Nanobody mutations against a cyanobacterial peptide ABC transporter substrate-binding protein

A glutamine flanked by prolines sits in a loop at the heart of this site, beside a strand rich in leucine and methionine and a long N-terminal tail. The target is a peptide ABC transporter substrate-binding protein from Cyanobacteriota, possibly just one domain of it, and the binder is a nanobody. Every structure and binding effect here comes from computation, not measurement.

Target sequence: MLMPKNFLANPPATDTATATVPVAEPPPPDREPVKILLIGSPKAVRSIIHILYCLGFASVSEWSPLQPAQKPGEVMSLLMRYLRL

Starting nanobody: QVQLVESGGGLVQAGGSLRLSCAASGSGFRIIAMGWYRQAPGKQRELVAVIFSEGITIYADSVEGRSTISSDNAKNTVYLQLSSLKPEDTAVYYCNALTRSRRDPNRFYAYWGQGTQVTVSS

Numbering runs sequentially along each chain, with no antibody scheme. Mutations are always in the binder, and each mutant is compared with the template, the best design so far.

1. What does p.Gly26Asn do in CDR1? Prediction: the score is essentially unchanged, and the starting design remains the template. Glycine grazes target Thr20, while asparagine grazes Ala19. Binder Ser53 gains contacts with target Val23 and Ala24, to no net benefit.

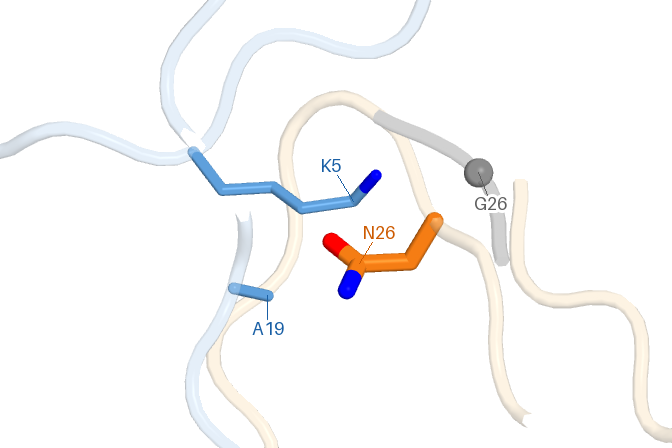
The p.Gly26Asn site near target Lys5 and Ala19, with the earlier binder overlaid on the new pose; the old side chain is gray, the new one orange and target residues blue. Only one of the repeated predictions is pictured each time, with dashes for its possible hydrogen bonds; some don't hold up in repeat predictions, and the text doesn't count them.

2. How does p.Ser101Asn fare in CDR3? Prediction: it comes out level and is not kept. Serine has no lasting contact with the target, and asparagine only brushes target Thr14, which suggests a peripheral position.

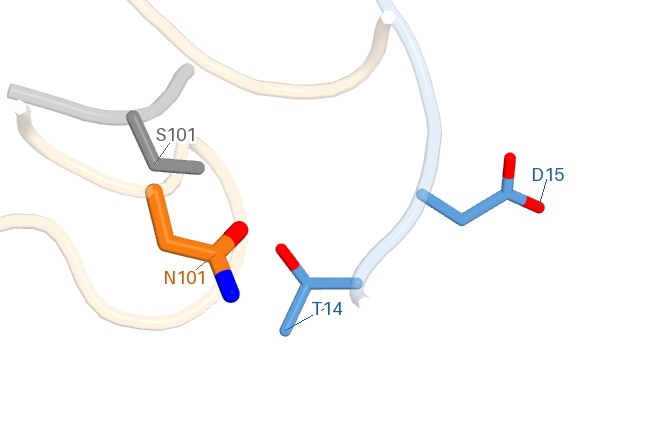
The p.Ser101Asn site with target Thr14 and Asp15.

3. What follows from pairing p.Ala33Phe in CDR1 with p.Asn106His in CDR3? Prediction: the modelled interaction gets much stronger, and this mutant becomes the template. Ala33 has no regular partner, whereas phenylalanine just reaches target Gln67 and Met76. Histidine, like asparagine, skims target Ser61 and Glu62. Binder Tyr37 gains a hydrogen bond to the backbone of target Pro68, and binder Arg100 stops resting against target Met80. The ring may fill space beside the target's loop and strand, but this pair cannot assign credit to either mutation.

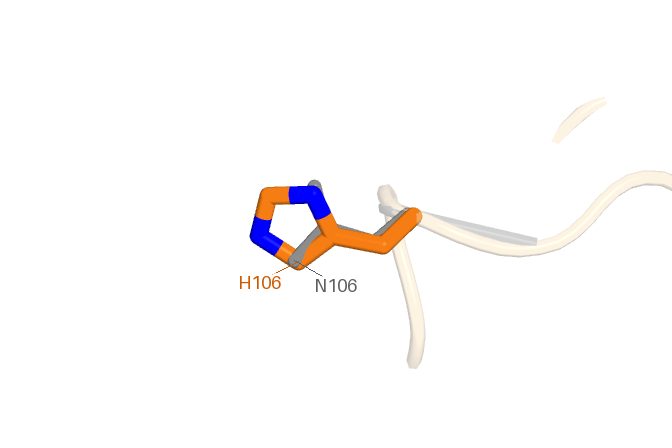
The p.Asn106His site, with no target residue near enough to be drawn.

4. How do p.Phe33Asp in CDR1 and p.Arg100Pro in CDR3 compare with the template? Prediction: the pair is computed to be strongly unfavorable and is dropped. In the template, Phe33 lightly meets target Gln67 and Met76, and Arg100 lightly meets Met80 and Tyr82. The mutant has no reliable docked structure. A charge beside methionine, a proline constraining CDR3, or both could be responsible.

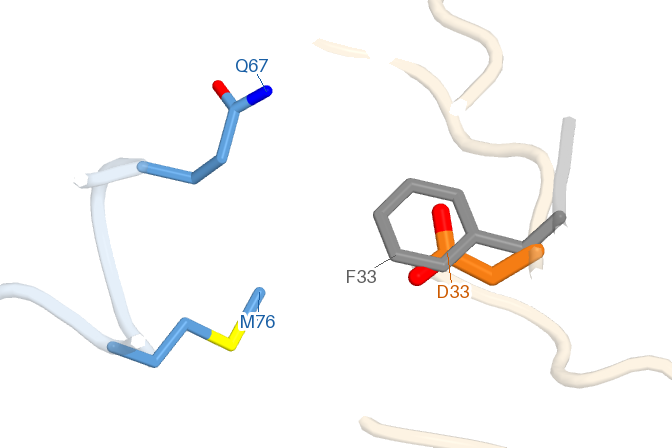
The p.Phe33Asp site with target Gln67 and Met76.

5. What is the effect of p.Ser53Thr in CDR2? Prediction: the mutant is superior by the score and takes over as template. Serine lies against target Ala24, while threonine has no consistent partner. Binder Arg30 also leaves target Glu25, and binder Gln44 loses a hydrogen bond to the backbone of target Met1. These losses do not explain the gain.

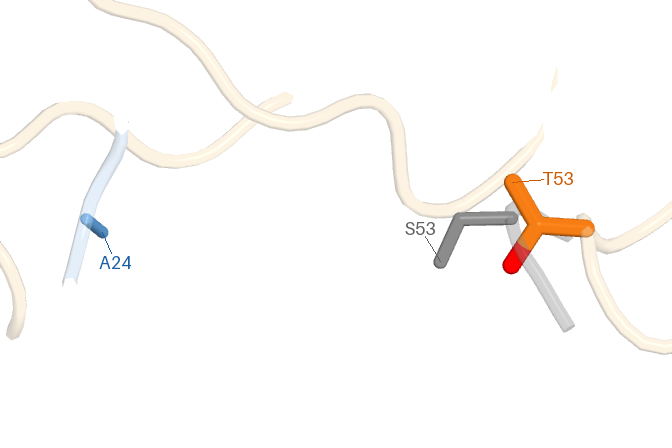
The p.Ser53Thr site with target Ala24.

6. Where does p.Ala110Phe in CDR3 leave the design? Prediction: it comes out far behind and is discarded. Alanine sits lightly among target Ala9, Asn10, Pro11, Pro65 and Gln67, where the tail meets the central loop. With phenylalanine, the complex cannot be placed with confidence, plausibly because the ring is too big for this junction.

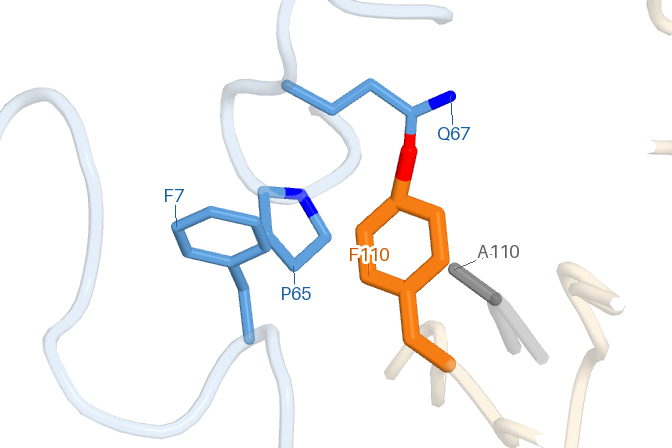
The p.Ala110Phe site with target Phe7, Pro65 and Gln67.

7. What happens with p.Tyr111Asn in CDR3? Prediction: the result is about even, so the template stays. Tyrosine rests on target Asn10 and Pro11, contacts that asparagine gives up. The binder repositions, and its Arg45 and Trp112 release target Leu8. In exchange, binder Arg30 forms a salt bridge with target Glu25, binder Asn76 meets target Val21, and binder Ala110 settles against target Pro65. The tail contacts appear exchangeable.

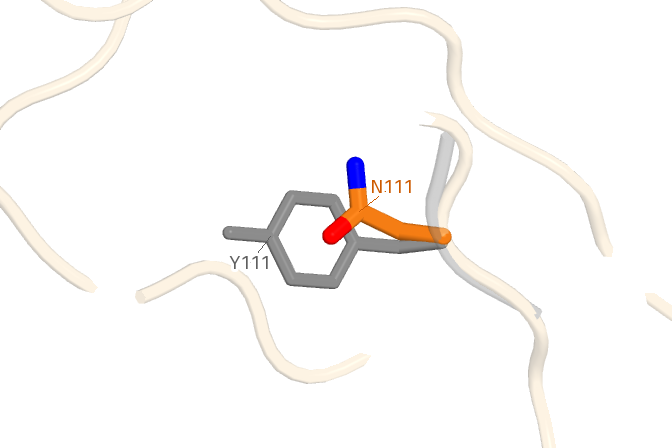
The p.Tyr111Asn site, with the earlier binder overlaid on the new pose and no target residue in drawing range.

8. How does CDR3 respond to p.Phe108Tyr with p.Ala110Pro? Prediction: the mutant is inferior by the score and is set aside. Phe108 lies against target Ser64, Leu78 and Met80. Tyrosine keeps these, adds Glu62 and Trp63, and hydrogen-bonds to the Met80 backbone. Proline presses on target Pro65, which alanine only skims. Binder Arg30 pairs with target Glu25, but binder Trp112 loses target Gln67 and its hydrogen bond to the Leu8 backbone. The added contacts may come at the cost of CDR3's fit, through either mutation.

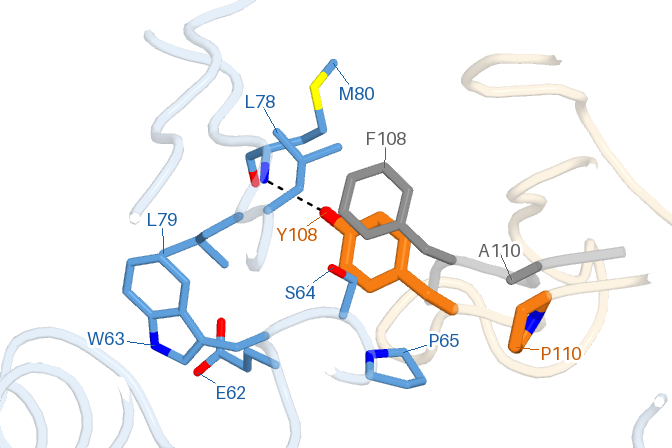
The p.Phe108Tyr and p.Ala110Pro sites with target Glu62 to Pro65 and Leu78 to Met80.

9. What comes of p.Tyr59Ser in CDR2 together with p.Leu98Ser in CDR3? Prediction: the modelled interaction gets much weaker, and neither mutation is retained. Tyr59 only brushes target Gln70, while Leu98 nestles against target Ser64 and Leu78. No dependable binding arrangement emerges for the mutant. Losing the nonpolar contact between leucines is a plausible cause, though the tyrosine may matter too.

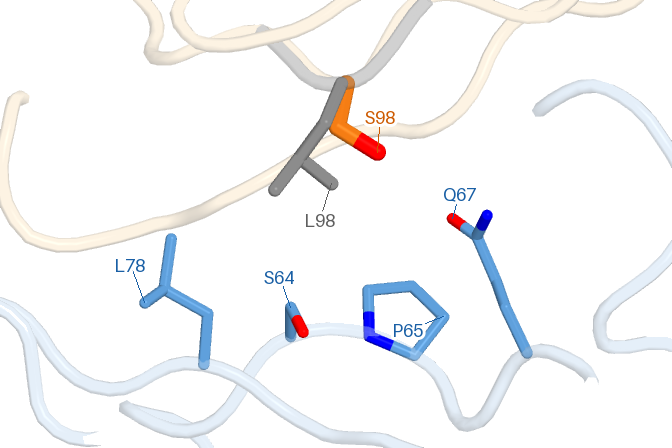
The p.Leu98Ser site with target Ser64, Pro65, Gln67 and Leu78, the mutant overlaid on the earlier pose.

10. How does p.Arg102Asn in CDR3 score? Prediction: it makes no appreciable difference, and the template stands. Arginine leans on target Val21 in the tail, whereas asparagine finds no stable partner. That contact seems to contribute little.

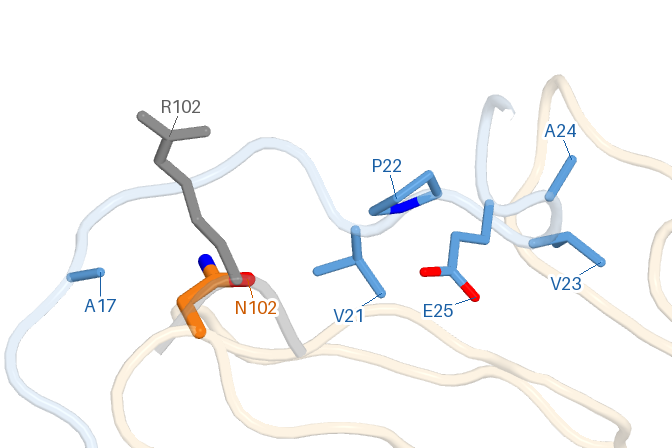
The p.Arg102Asn site with target Ala17 and Val21 to Glu25.

11. What do p.Arg107Glu and p.Tyr109Leu do together in CDR3? Prediction: they are computed to be highly unfavorable and are not carried forward. Arginine grazes target Ser61, which glutamate does not, and tyrosine's firm contact with target Pro11 becomes faint with leucine. The binder moves, gaining contacts with target Gln70, Glu25 and Glu62, while its Tyr111 loses target Asn10 and its Trp112 loses the bond to target Leu8. Charge reversal near target Glu62 may be costly, but the mutations are not separated.

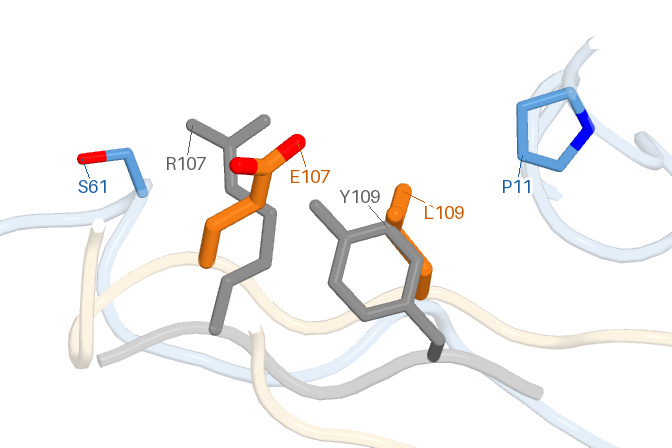
The p.Tyr109Leu and p.Arg107Glu sites with target Pro11 and Ser61.

12. How does p.Arg102Met combined with p.Phe108Trp perform in CDR3? Prediction: this mutant is far inferior by the score, leaving the template in place. Methionine gives up target Val21. Tryptophan keeps phenylalanine's partners, adds target Trp63 and Pro65, and hydrogen-bonds to the Glu62 backbone. The binder reorients, gaining contacts through its Arg30 and Arg100, but its Asp61 loses a backbone bond to target Gln70 and its Trp112 loses target Gln67 and the Leu8 bond. Since Val21 is given up harmlessly in mutant 10, the larger ring is the likelier cause.

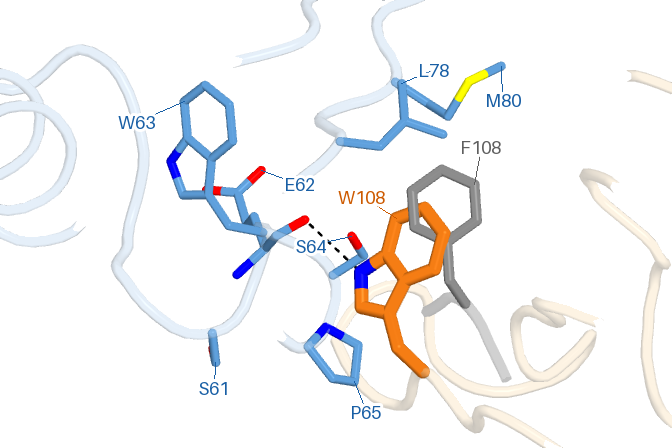
The p.Phe108Trp site with target Ser61 to Pro65, Leu78 and Met80.

13. What results from p.Ile58Leu in CDR2 plus p.Asn96Phe in CDR3? Prediction: the pair falls far behind and is rejected. Isoleucine lies against target Gln70, while leucine only skims Leu37 and Met76. Asn96 hydrogen-bonds to target Gln67, which phenylalanine can merely rest against. Binder Tyr37 and Trp112 lose their hold on that glutamine too, despite gains at target Gln70 and Trp63. Depriving its amide of polar partners could explain the drop, although the leucine may contribute.

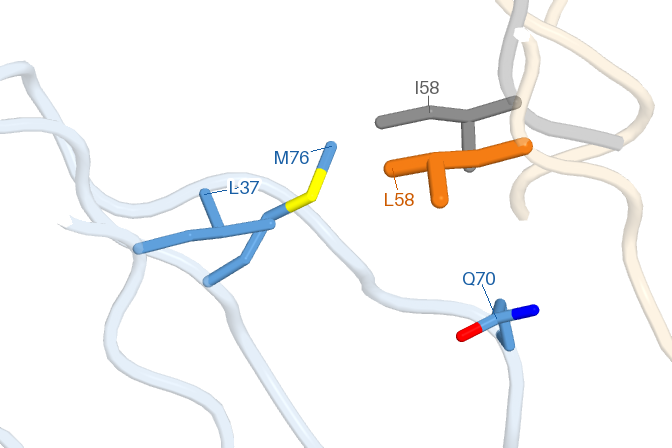
The p.Ile58Leu site with target Leu37, Gln70 and Met76.

14. What about p.Ser101Asn alongside p.Tyr111Val in CDR3? Prediction: the mutant ties with the template and is not adopted. Position 101 stays free of the target, and valine gives up tyrosine's contacts with target Asn10 and Pro11. The binder resettles, and its Arg45, Tyr109 and Trp112 lose contacts with target Leu8 or Pro11. As in mutant 7, loosening this part of the tail appears tolerable.

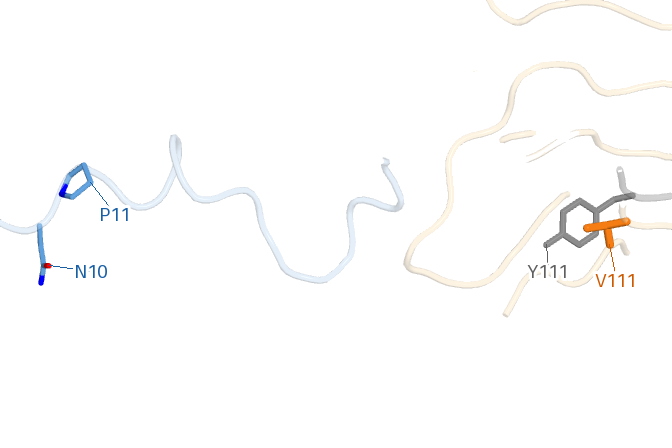
The p.Tyr111Val site with target Asn10 and Pro11.

15. How does p.Phe33Val fare in CDR1? Prediction: the modelled interaction weakens sharply, so phenylalanine stays. The ring's light contacts with target Gln67 and Met76 give way to a faint one with Leu78. The binder shifts and picks up target Ala19 and Glu25, but its Tyr37 and Trp112 lose hydrogen bonds to the backbone of target Pro68 and Leu8, respectively. This single mutation shows that position 33 matters, perhaps because a large ring seats the binder against the loop.

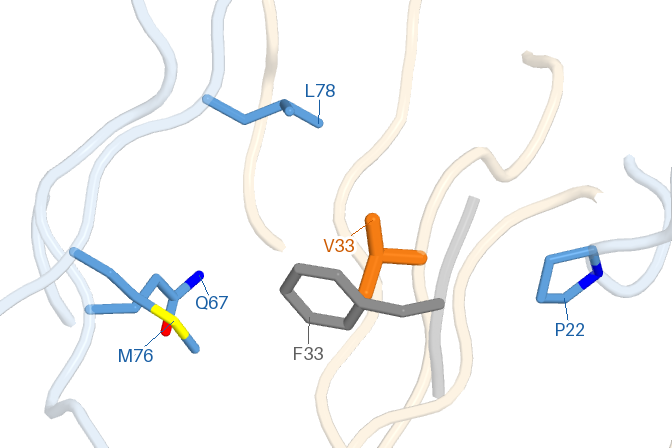
The p.Phe33Val site with target Pro22, Gln67, Met76 and Leu78.

16. What is the outcome of p.Arg100Pro with p.His106Ser in CDR3? Prediction: the combination is computed to be very unfavorable and is not kept. Proline forfeits arginine's hydrogen bond to target Tyr82, while serine skims target Ser61 and Glu62 as histidine does. Binder Tyr59 gains a backbone bond to target Gln70, but contacts with target Leu8 and Asn10 lapse. Proline also features in mutant 4, making it a suspect, though it is never tested alone.

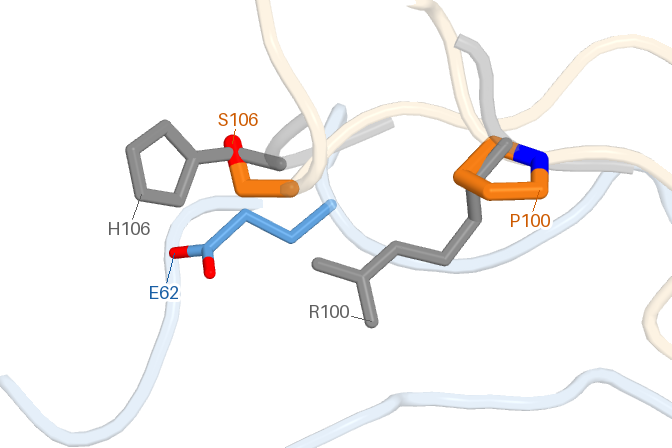
The p.His106Ser and p.Arg100Pro sites with target Glu62, the earlier binder overlaid on the new pose.

The best design overall is mutant 5, carrying p.Ala33Phe, p.Ser53Thr and p.Asn106His. It comes out far ahead of the start in the prediction, with a moderately confident interface.

Final nanobody: QVQLVESGGGLVQAGGSLRLSCAASGSGFRIIFMGWYRQAPGKQRELVAVIFTEGITIYADSVEGRSTISSDNAKNTVYLQLSSLKPEDTAVYYCNALTRSRRDPHRFYAYWGQGTQVTVSS

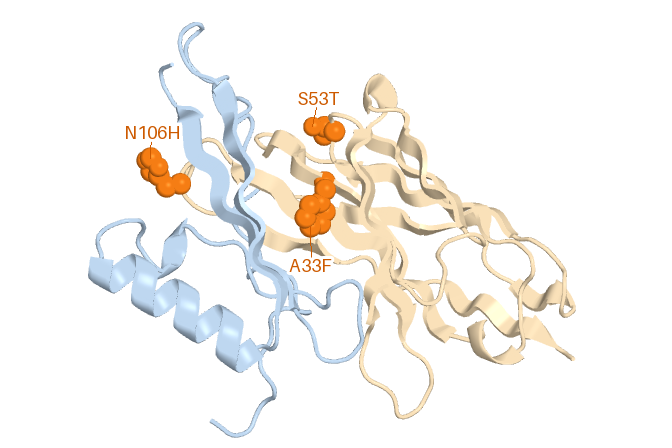
The whole final complex, with the target pale blue, the binder pale orange and side chains that differ from the start as orange spheres.

The predictions favor a binder that offers target Gln67 hydrogen-bonding partners, here Tyr37 and Asn96, and covers target Leu78 and Met80 with nonpolar side chains, here Leu98 and Phe108. They prefer phenylalanine to valine at binder position 33, threonine to serine at 53, and a small residue at 110. In the final model, binder Arg100 hydrogen-bonds to target Tyr82, and binder Glu54 and Asp61 form salt bridges with target Lys35 and Lys71, although those bridges are untested. Binder positions 26, 101, 102 and 111 accept the single or neutral paired changes tried.

The predictions argue against a bulky ring at 110 and, less certainly because the mutations come in pairs, against larger rings at 108, proline at 100, glutamate at 107, serine at 98 and phenylalanine at 96. Extra contacts with the target's tail, including the Glu25 salt bridge, are no dependable route to stronger predicted binding.